# Designing a minibinder against Cellvibrio FagA

The target is the FagA protein from Cellvibrio, possibly just one domain of it: MQPQTNPVSHAELVHIRRKIRWGEEPDNSLLISRWLAQENQDLESTREELRQRYKTQFTLLMETIVDELVPAHWRCLCLDNIHRPLQSLKQISDSSQSEGQIRQLTRELAIQSYYVRHSLRF

The starting design is a 75-residue minibinder: GRPISLDEFERDLRRRFELLKEYLREVPPDDPEEKRFLTSLFRKYRRRFFRRRGIPDARIDEMLEFLFRELEAEQ

The predicted pose of the binder on its target:
Amino acid sequence: MQPQTNPVSHAELVHIRRKIRWGEEPDNSLLISRWLAQENQDLESTREELRQRYKTQFTLLMETIVDELVPAHWRCLCLDNIHRPLQSLKQISDSSQSEGQIRQLTRELAIQSYYVRHSLRF
Amino acid sequence: GRPISLDEFERDLRRRFELLKEYLREVPPDDPEEKRFLTSLFRKYRRRFFRRRGIPDARIDEMLEFLFRELEAEQ
């Protein structure tokens, strides 16, 4: 039996990130989960490289969530998934500095959730 | 989206600022550092949004300073 795992190319990941950031496929409800699975297939990252990757994932979703020009349904799907990179950061946290960064991201998510919830209400 | 007028900019920013004030009343910050963090997030994301809608940074910052001064006067 031959192993046949082919990681997604860098160019494909760049393409997927653009689709997420701009809500280009707002009905593709599995896109974010697939993206995170593809991003996280790495075998040889250091803890600091993982931290930067998870922060970048959180930031991409957050920038999409706060962008009122993106379709509201897609912003809500991003909200439904942003806990995933945040939880990944918590799992590898190993210092008071990293805990402080996680606290700030958690606070940012709380207030931006509030804005989205109240914007959609109107 | 298309660029917005200065009047639309001011109305929209005021509306968003009222949401910030409502949030701060409902979920008071634990300390002044947290309040500064939350207000800096508001400035960051509103500047980014309105820059994309064609408003110069100087105009955005001027209106933000006016709104925050107004808030201080209400305290």
């Amino acid at each position: 039996m031959q192993p046949q795992t082919n990681p997604v190319s860098h160019a494909e990941l760049v393409h997927i990130r653009r689709k997420i950031r701009w809500g280009e496929e707002p009905d593709n409800s599995l896109l974010i989960s697939r993206w995170l699975a593809q991003e996280n297939q790495d075998l040889e990252s250091t803890r600091e490289e993982l931290r930067q990757r998870y922060k970048t994932q959180f930031t991409l979703l957050m920038e999409t969530i706060v962008d009122e020009l993106v379709p509201a349904h897609w912003r809500c799907l991003c909200l439904d998934n942003i806990h995933r990179p945040l939880q990944s950061l918590k799992q590898i946290s190993d210092s008071s500095q990293s805990e402080g960064q996680i606290r700030q991201l958690t606070r940012e998510l709380a207030i931006q959730s509030y804005y989205v919830r109240h914007s959609l209400r109107f | 989206g298309r660029p917005i007028s200065l009047d639309e900019f001011e109305r929209d920013l005021r509306r968003r600022f009222e949401l910030l004030k409502e949030y701060l009343r409902e979920v008071p910050p634990d300390d002044p550092e947290e309040k500064r963090f939350l207000t800096s997030l508001f400035r960051k994301y509103r500047r980014r949004f309105f820059r994309r809608r064609g408003i110069p940074d100087a105009r955005i910052d001027e209106m933000l300073e006016f709104l925050f001064r107004e808030l201080e006067a209400e305290q």

The site is mostly helical. The binder's helix 1 lies against the target's Y114, Y115 and H118, while helix 2 runs from the target's Q104, R107 and I111, past V66, to a loop bearing D67, E68 and L69. All structures and binding effects here are computed, and none has been measured.

Each variant is compared with the baseline, the best design so far. Mutated positions always belong to the binder.

## Aromatic and charged contacts

What follows from Y to W at position 45, where the tyrosine packs on the target's V66 and Q112 and hydrogen-bonds to E108? The variant ranks far worse, with no reliable pose. In these surroundings, the larger ring may fail to replace the tyrosine's fit and hydroxyl.

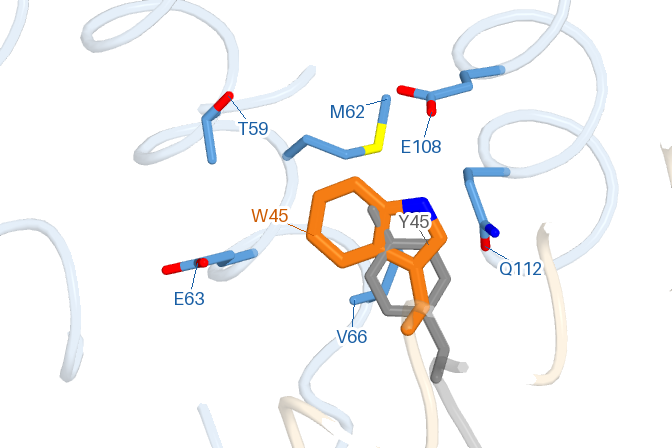
Y to W at position 45 near the target's M62, V66, E108 and Q112, with the old side chain gray, the new one orange and the target blue. Here and below, any dashes link polar atoms that lie close in one sampled model; the discussion ignores those that don't recur across predictions.

What about Y to L at position 45, E to L at position 22 and F to Y at position 49? Besides the Y45 contacts, these alter E22's hydrogen bond to the target's Y114 and F49's packing on E68 and L69. The trio badly underperforms in silico. With no dependable pose, the cause stays open.

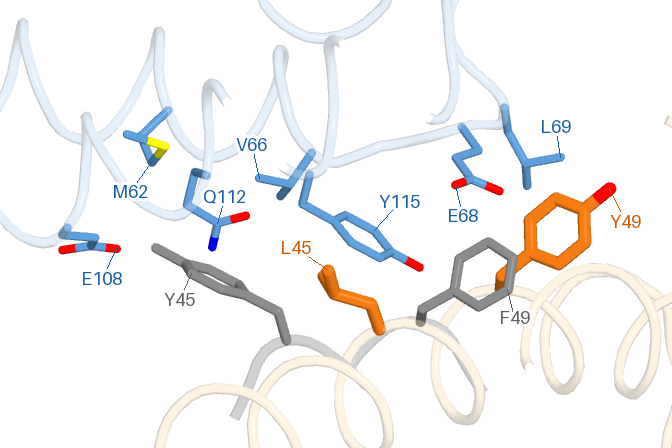
Y to L at position 45 and F to Y at position 49, near the target's V66, E68, L69 and E108.

E26 hydrogen-bonds to the target's Y114, and R53 packs on L69. How do E to D at position 26 and R to E at position 53 fare? They are predicted to diminish binding sharply, and placement becomes uncertain. Aspartate may fall short of Y114, or glutamate may be repelled by the target's acidic loop.

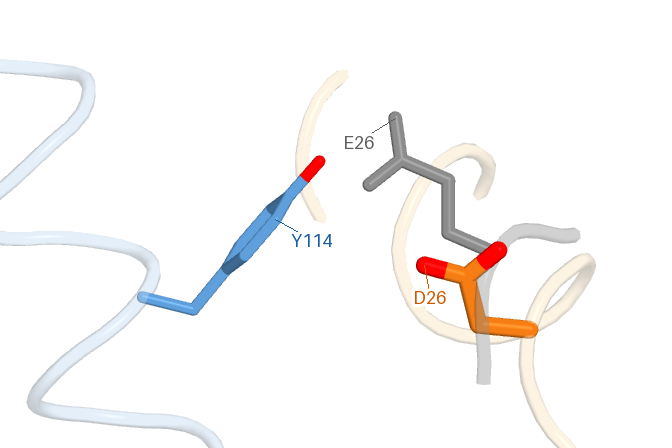
E to D at position 26, laid onto the baseline pose beside the target's Y114.

## Helix 1 and its neighbours

D12 sits near another negative charge, the target's E68. What does D to S at position 12 do? It ranks better and becomes the baseline. Serine makes no lasting contact, while the binder's R16 gains packing on the target's Y115. Relief of charge repulsion is the likely benefit.

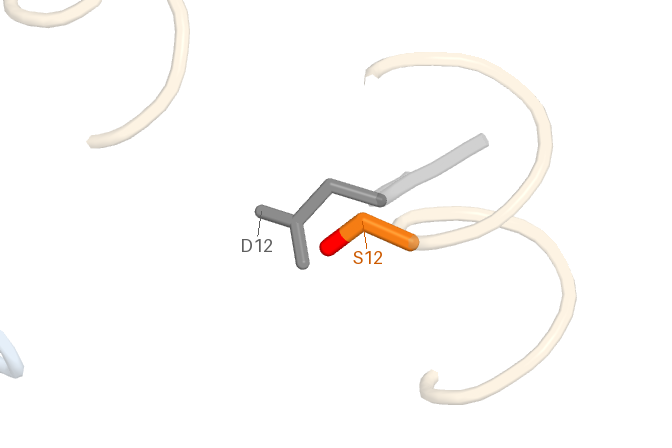
D to S at position 12, with no target residue near enough to draw.

What happens with R to L at position 16, Y to L at position 23, D to Q at position 30 and Y to I at position 45? R16 and D30 form salt bridges with the target's E68 and R107, Y23 packs on A110, I111 and Y114, and Y45 meets V66, E108 and Q112. The variant ranks far worse and cannot be placed reliably. Removing two charges and two rings together may cost too much.

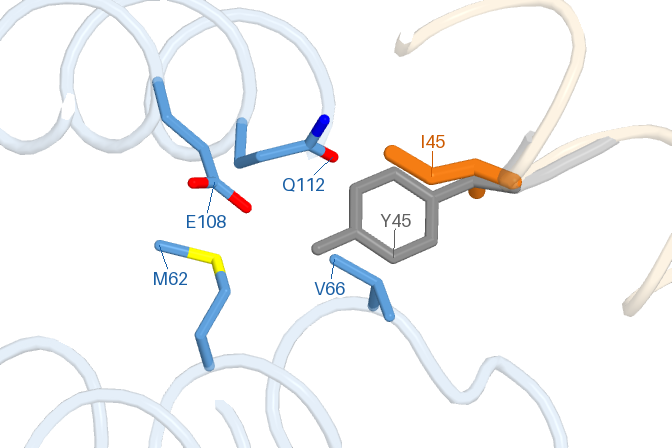
Y to I at position 45, laid onto the baseline pose near the target's V66, E108 and Q112.

And E to Q at position 22, Y to G at position 23 and F to Y at position 37? The first two residues touch the target's Y114, and F37 rests on Q104. Predicted binding falls steeply, leaving no trustworthy pose. Glycine is a plausible culprit, since it removes a packing ring and tends to loosen helices.

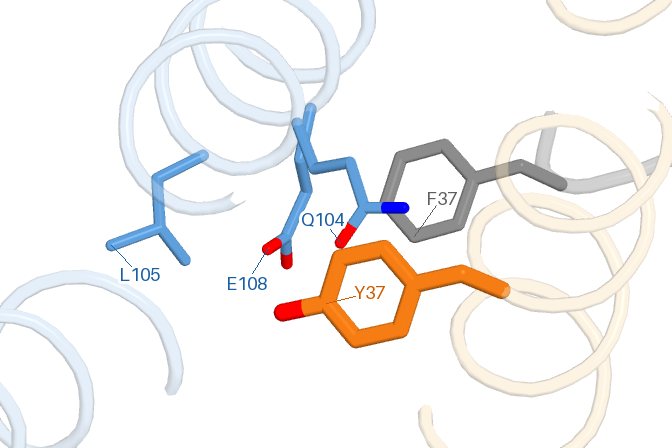
F to Y at position 37 near the target's Q104, L105 and E108.

L19 packs on the target's Y115 and H118, E26 bonds to Y114, and R52 pairs with D67. Where do L to S at position 19, E to V at position 26 and R to K at position 52 lead? To a far worse rank and an unsettled pose. Valine cannot keep the Y114 hydrogen bond, but that is only one possible cause.

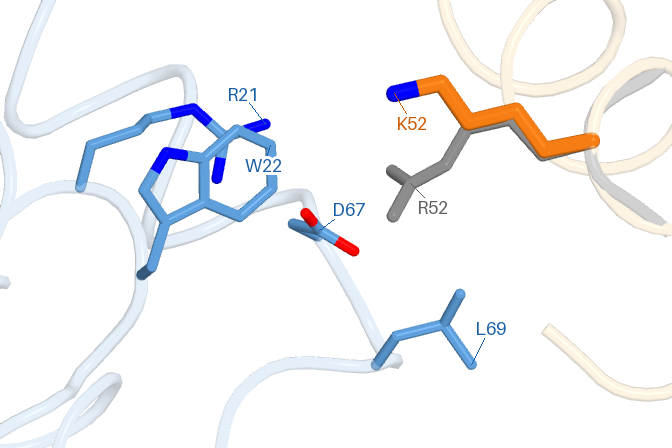
R to K at position 52, laid onto the baseline pose near the target's R21, W22 and D67.

## Along helix 2

F37 lies on the target's Q104, and F49 on E68 and L69. What comes of F to Y at position 37 with F to V at position 49? The pair outperforms the baseline in silico and is carried forward.

The pose shifts, putting Y37 on the target's R107 and V49 on V66 and D67. The binder's R2, I4 and R15 reach the target's W22, L69 and E68 respectively, while E22 leaves Y114. The smaller valine may let the helix settle differently, though neither mutation is tested alone.

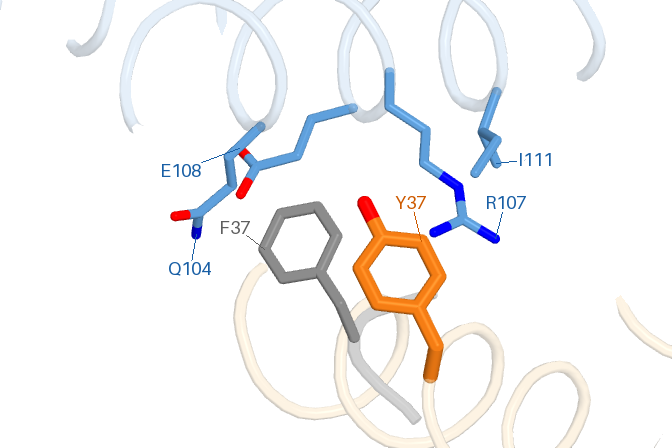
F to Y at position 37 near the target's Q104, R107 and I111.

Y45 now packs on the target's M62, V66 and E108, keeping its hydrogen bond. How does Y to K at position 45 compare? It ranks worse. Lysine forms a salt bridge with the target's E108, but the binder's K44 loses its own. One charge pair replaces another, probably leaving the lost ring packing unpaid for.

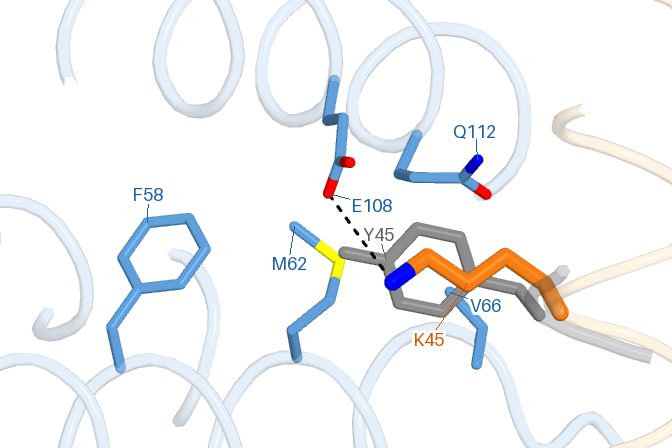
Y to K at position 45 near the target's M62, V66 and E108.

What of E to Q at position 22, V to H at position 27 and Y to W at position 45? Of the old residues, only Y45 touches the target steadily, at M62, V66 and E108. The combination is predicted to boost binding and becomes the baseline.

W45 packs on the target's M62, E63 and V66, H27 reaches Y114, and Q22 grazes Y114 and H118, although the binder's R15 and E34 lose salt bridges. Tryptophan fares badly in the starting design, so its value seems to depend on context, perhaps the shifted pose or its companion mutations.

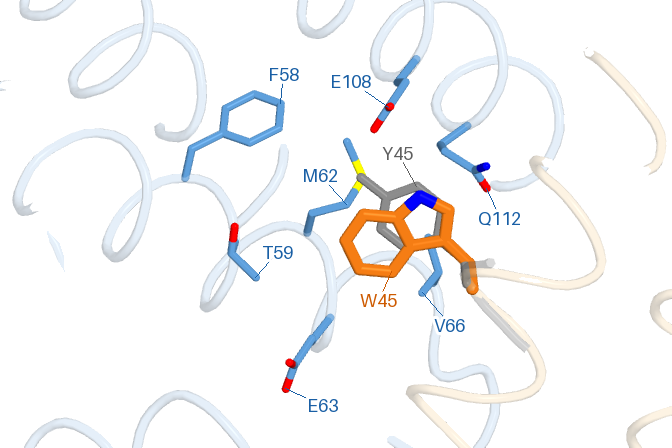
Y to W at position 45 near the target's M62, E63 and V66.

With Y37 packing on the target's R107, what does Y to F at position 37 change? The rank stays about level, and tyrosine is kept. Phenylalanine covers the target's Q104, R107 and I111, so the hydroxyl appears dispensable. This hints that V49 mattered more in the earlier pair.

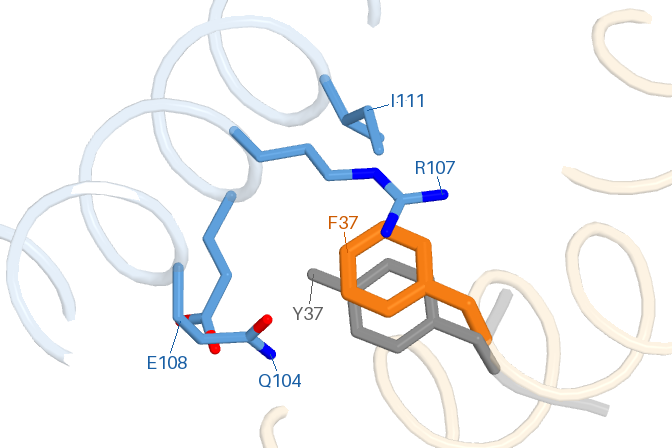
Y to F at position 37 near the target's Q104, R107 and I111.

## Around the target's Y115 and acidic loop

L19 packs on the target's Y115, H118 and S119, E26 bonds to Y114, and E34 brushes R107. How do L to M at position 19, E to L at position 26 and E to R at position 34 perform? They underperform heavily in silico, without a credible pose. The lost hydrogen bond and a new positive charge near the target's R107 are both suspects.

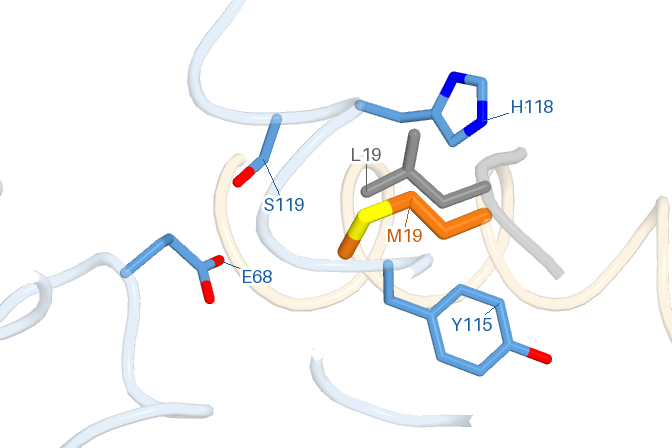
L to M at position 19 near the target's Y115, H118 and S119.

L20 only skims the target's Y115, and L71, in helix 3, has no steady contact. What do L to M at position 20 and L to Y at position 71 bring? Predicted binding is essentially unchanged, so neither is kept. M20 packs on the target's Y115 and Y71 stays clear, showing that added contact need not improve the rank.

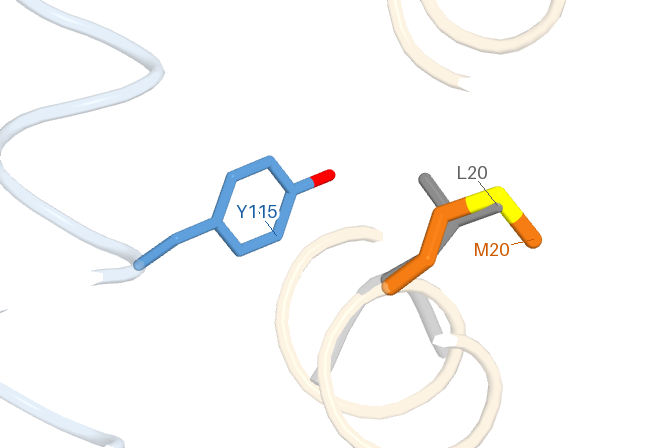
L to M at position 20 beside the target's Y115.

What about S to Y at position 12, R to L at position 16 and W to L at position 45? S12 grazes the target's acidic loop, R16 pairs with E68 and hydrogen-bonds to Q112 and V66's backbone, and W45 covers M62, E63 and V66. The variant ranks far worse. Y12 packs on the target's L69, L16 keeps only E68 packing, and L45 touches V66 and Q112. Losing the ring's broad coverage may contribute.

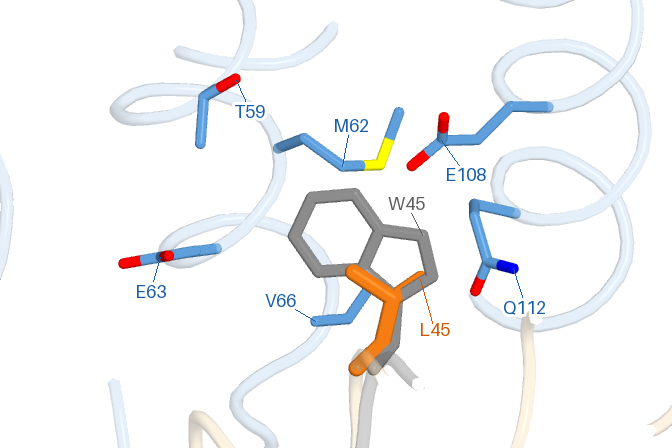
W to L at position 45 near the target's M62, E63, V66 and Q112.

L20 skims the target's Y115, F42 makes no steady contact, and V49 sits on V66 and D67. What follows L to F at position 20, F to R at position 42 and V to I at position 49? A large predicted loss of binding, with no convincing pose. Added bulk could crowd the interface, or arginine could disturb the binder's fold.

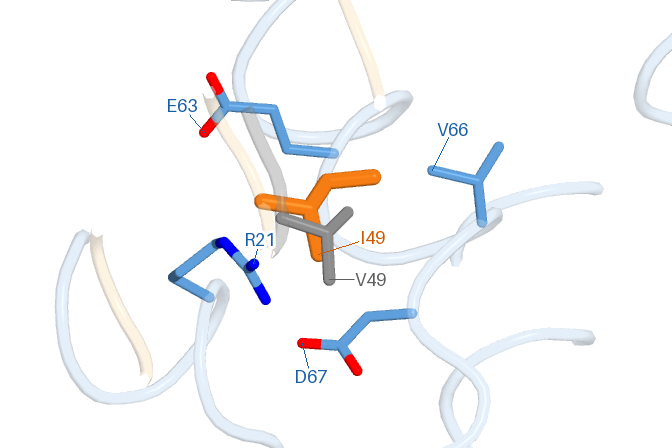
V to I at position 49 near the target's E63, V66 and D67.

## Position 38 and its partners

L38 packs on the target's I111, while R52 lies on W22 and pairs with E63. How do L to F at position 38 and R to Y at position 52 rank? Far worse. Both rings keep the packing partners, but tyrosine cannot form the salt bridge, a likely cost that is not separated from the bulk of F38.

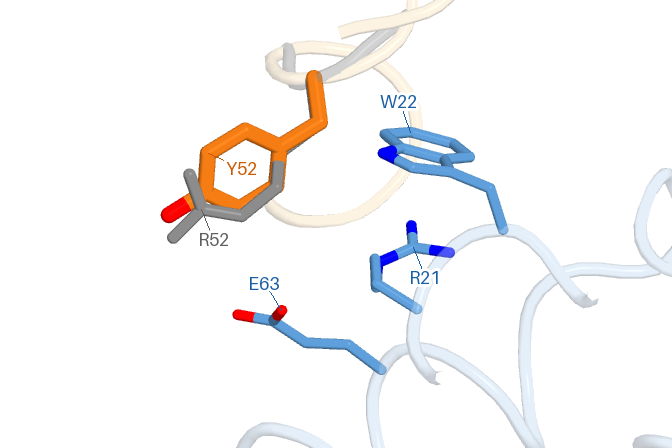
R to Y at position 52 near the target's R21, W22 and E63.

Y37 rests on the target's R107, and L41 on E108 and I111. What results from Y to H at position 37 and L to A at position 41? The pair is predicted to diminish binding greatly. H37 still meets the target's R107, but A41 no longer reaches I111, so thinner hydrophobic packing may be responsible.

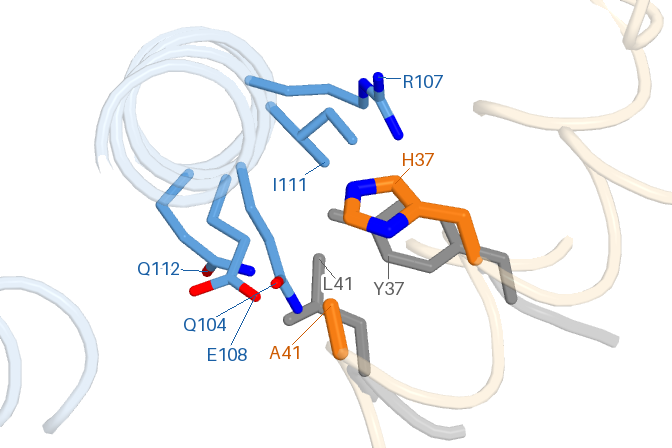
Y to H at position 37 and L to A at position 41, near the target's R107, E108 and I111.

What does L to R at position 38 do, given the leucine's packing on the target's I111? It ranks about the same, and the baseline stands. Arginine hardly touches that residue, suggesting this particular contact is expendable.

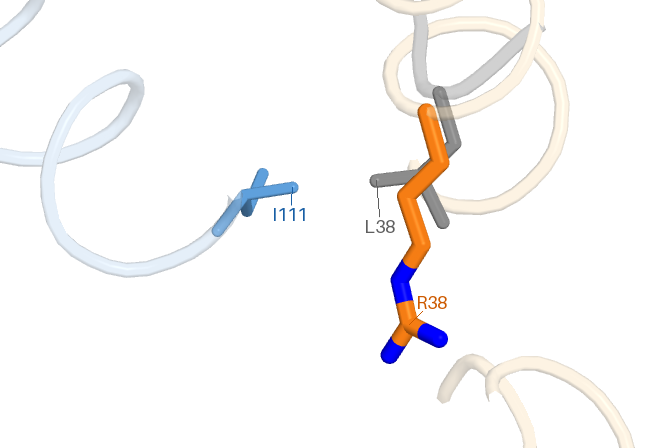
L to R at position 38 beside the target's I111.

What if L to R at position 38 and L to M at position 20 join R to A at position 16 and L to G at position 19? L38 touches the target's I111 and L20 skims Y115. R16 holds its polar network around E68, and L19 packs on Y115, H118 and S119. The variant outperforms the baseline in silico, and all four mutations are kept.

A16 packs on the target's E68, G19 grazes Y115, M20 packs on that residue, and R38 gains a backbone hydrogen bond with it. The binder's E34 regains its bridge to the target's R107, while E26 loses its bond to Y114. Since M20 and R38 appeared in neutral variants earlier, the small residues may give them room, though no single mutation can take the credit.

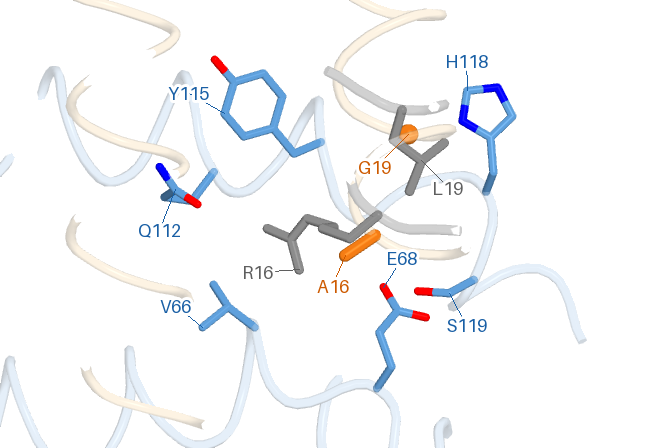
R to A at position 16 and L to G at position 19, near the target's E68, Y115 and H118.

## What the target asks of a binder

That last variant is the best overall, ranking far better than the start with a confidently predicted interface: GRPISLDEFERSLRRAFEGMKQYLREHPPDDPEEKRYRTSLFRKWRRRVFRRRGIPDARIDEMLEFLFRELEAEQ

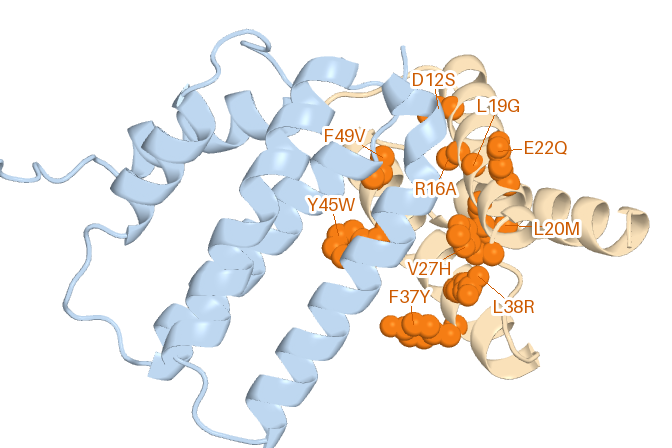
The final complex, with the target pale blue, the binder pale orange and side chains that differ from the start as orange spheres.

The predictions favor a large aromatic at binder position 45, against the target's T59, M62 and E63, with compact valine at 49 beside V66. They favor tyrosine or phenylalanine at 37 over the target's R107 and I111, with leucine at 41. Binder Y23, H27, M20 and F42 cover the target's Y114 and Y115, and small residues at 16 and 19 suit the combination with M20 and R38.

Charges are best matched. The binder's K44, R48, R52 and R53 face the target's acidic E108, E63 and D67, while E34 pairs with R107. The predictions argue against an acid at position 12 and against lysine or aliphatic residues at 45. Replacing Y23, E26 or R52 also calls for caution: every such variant ranks far worse, though always with other mutations present.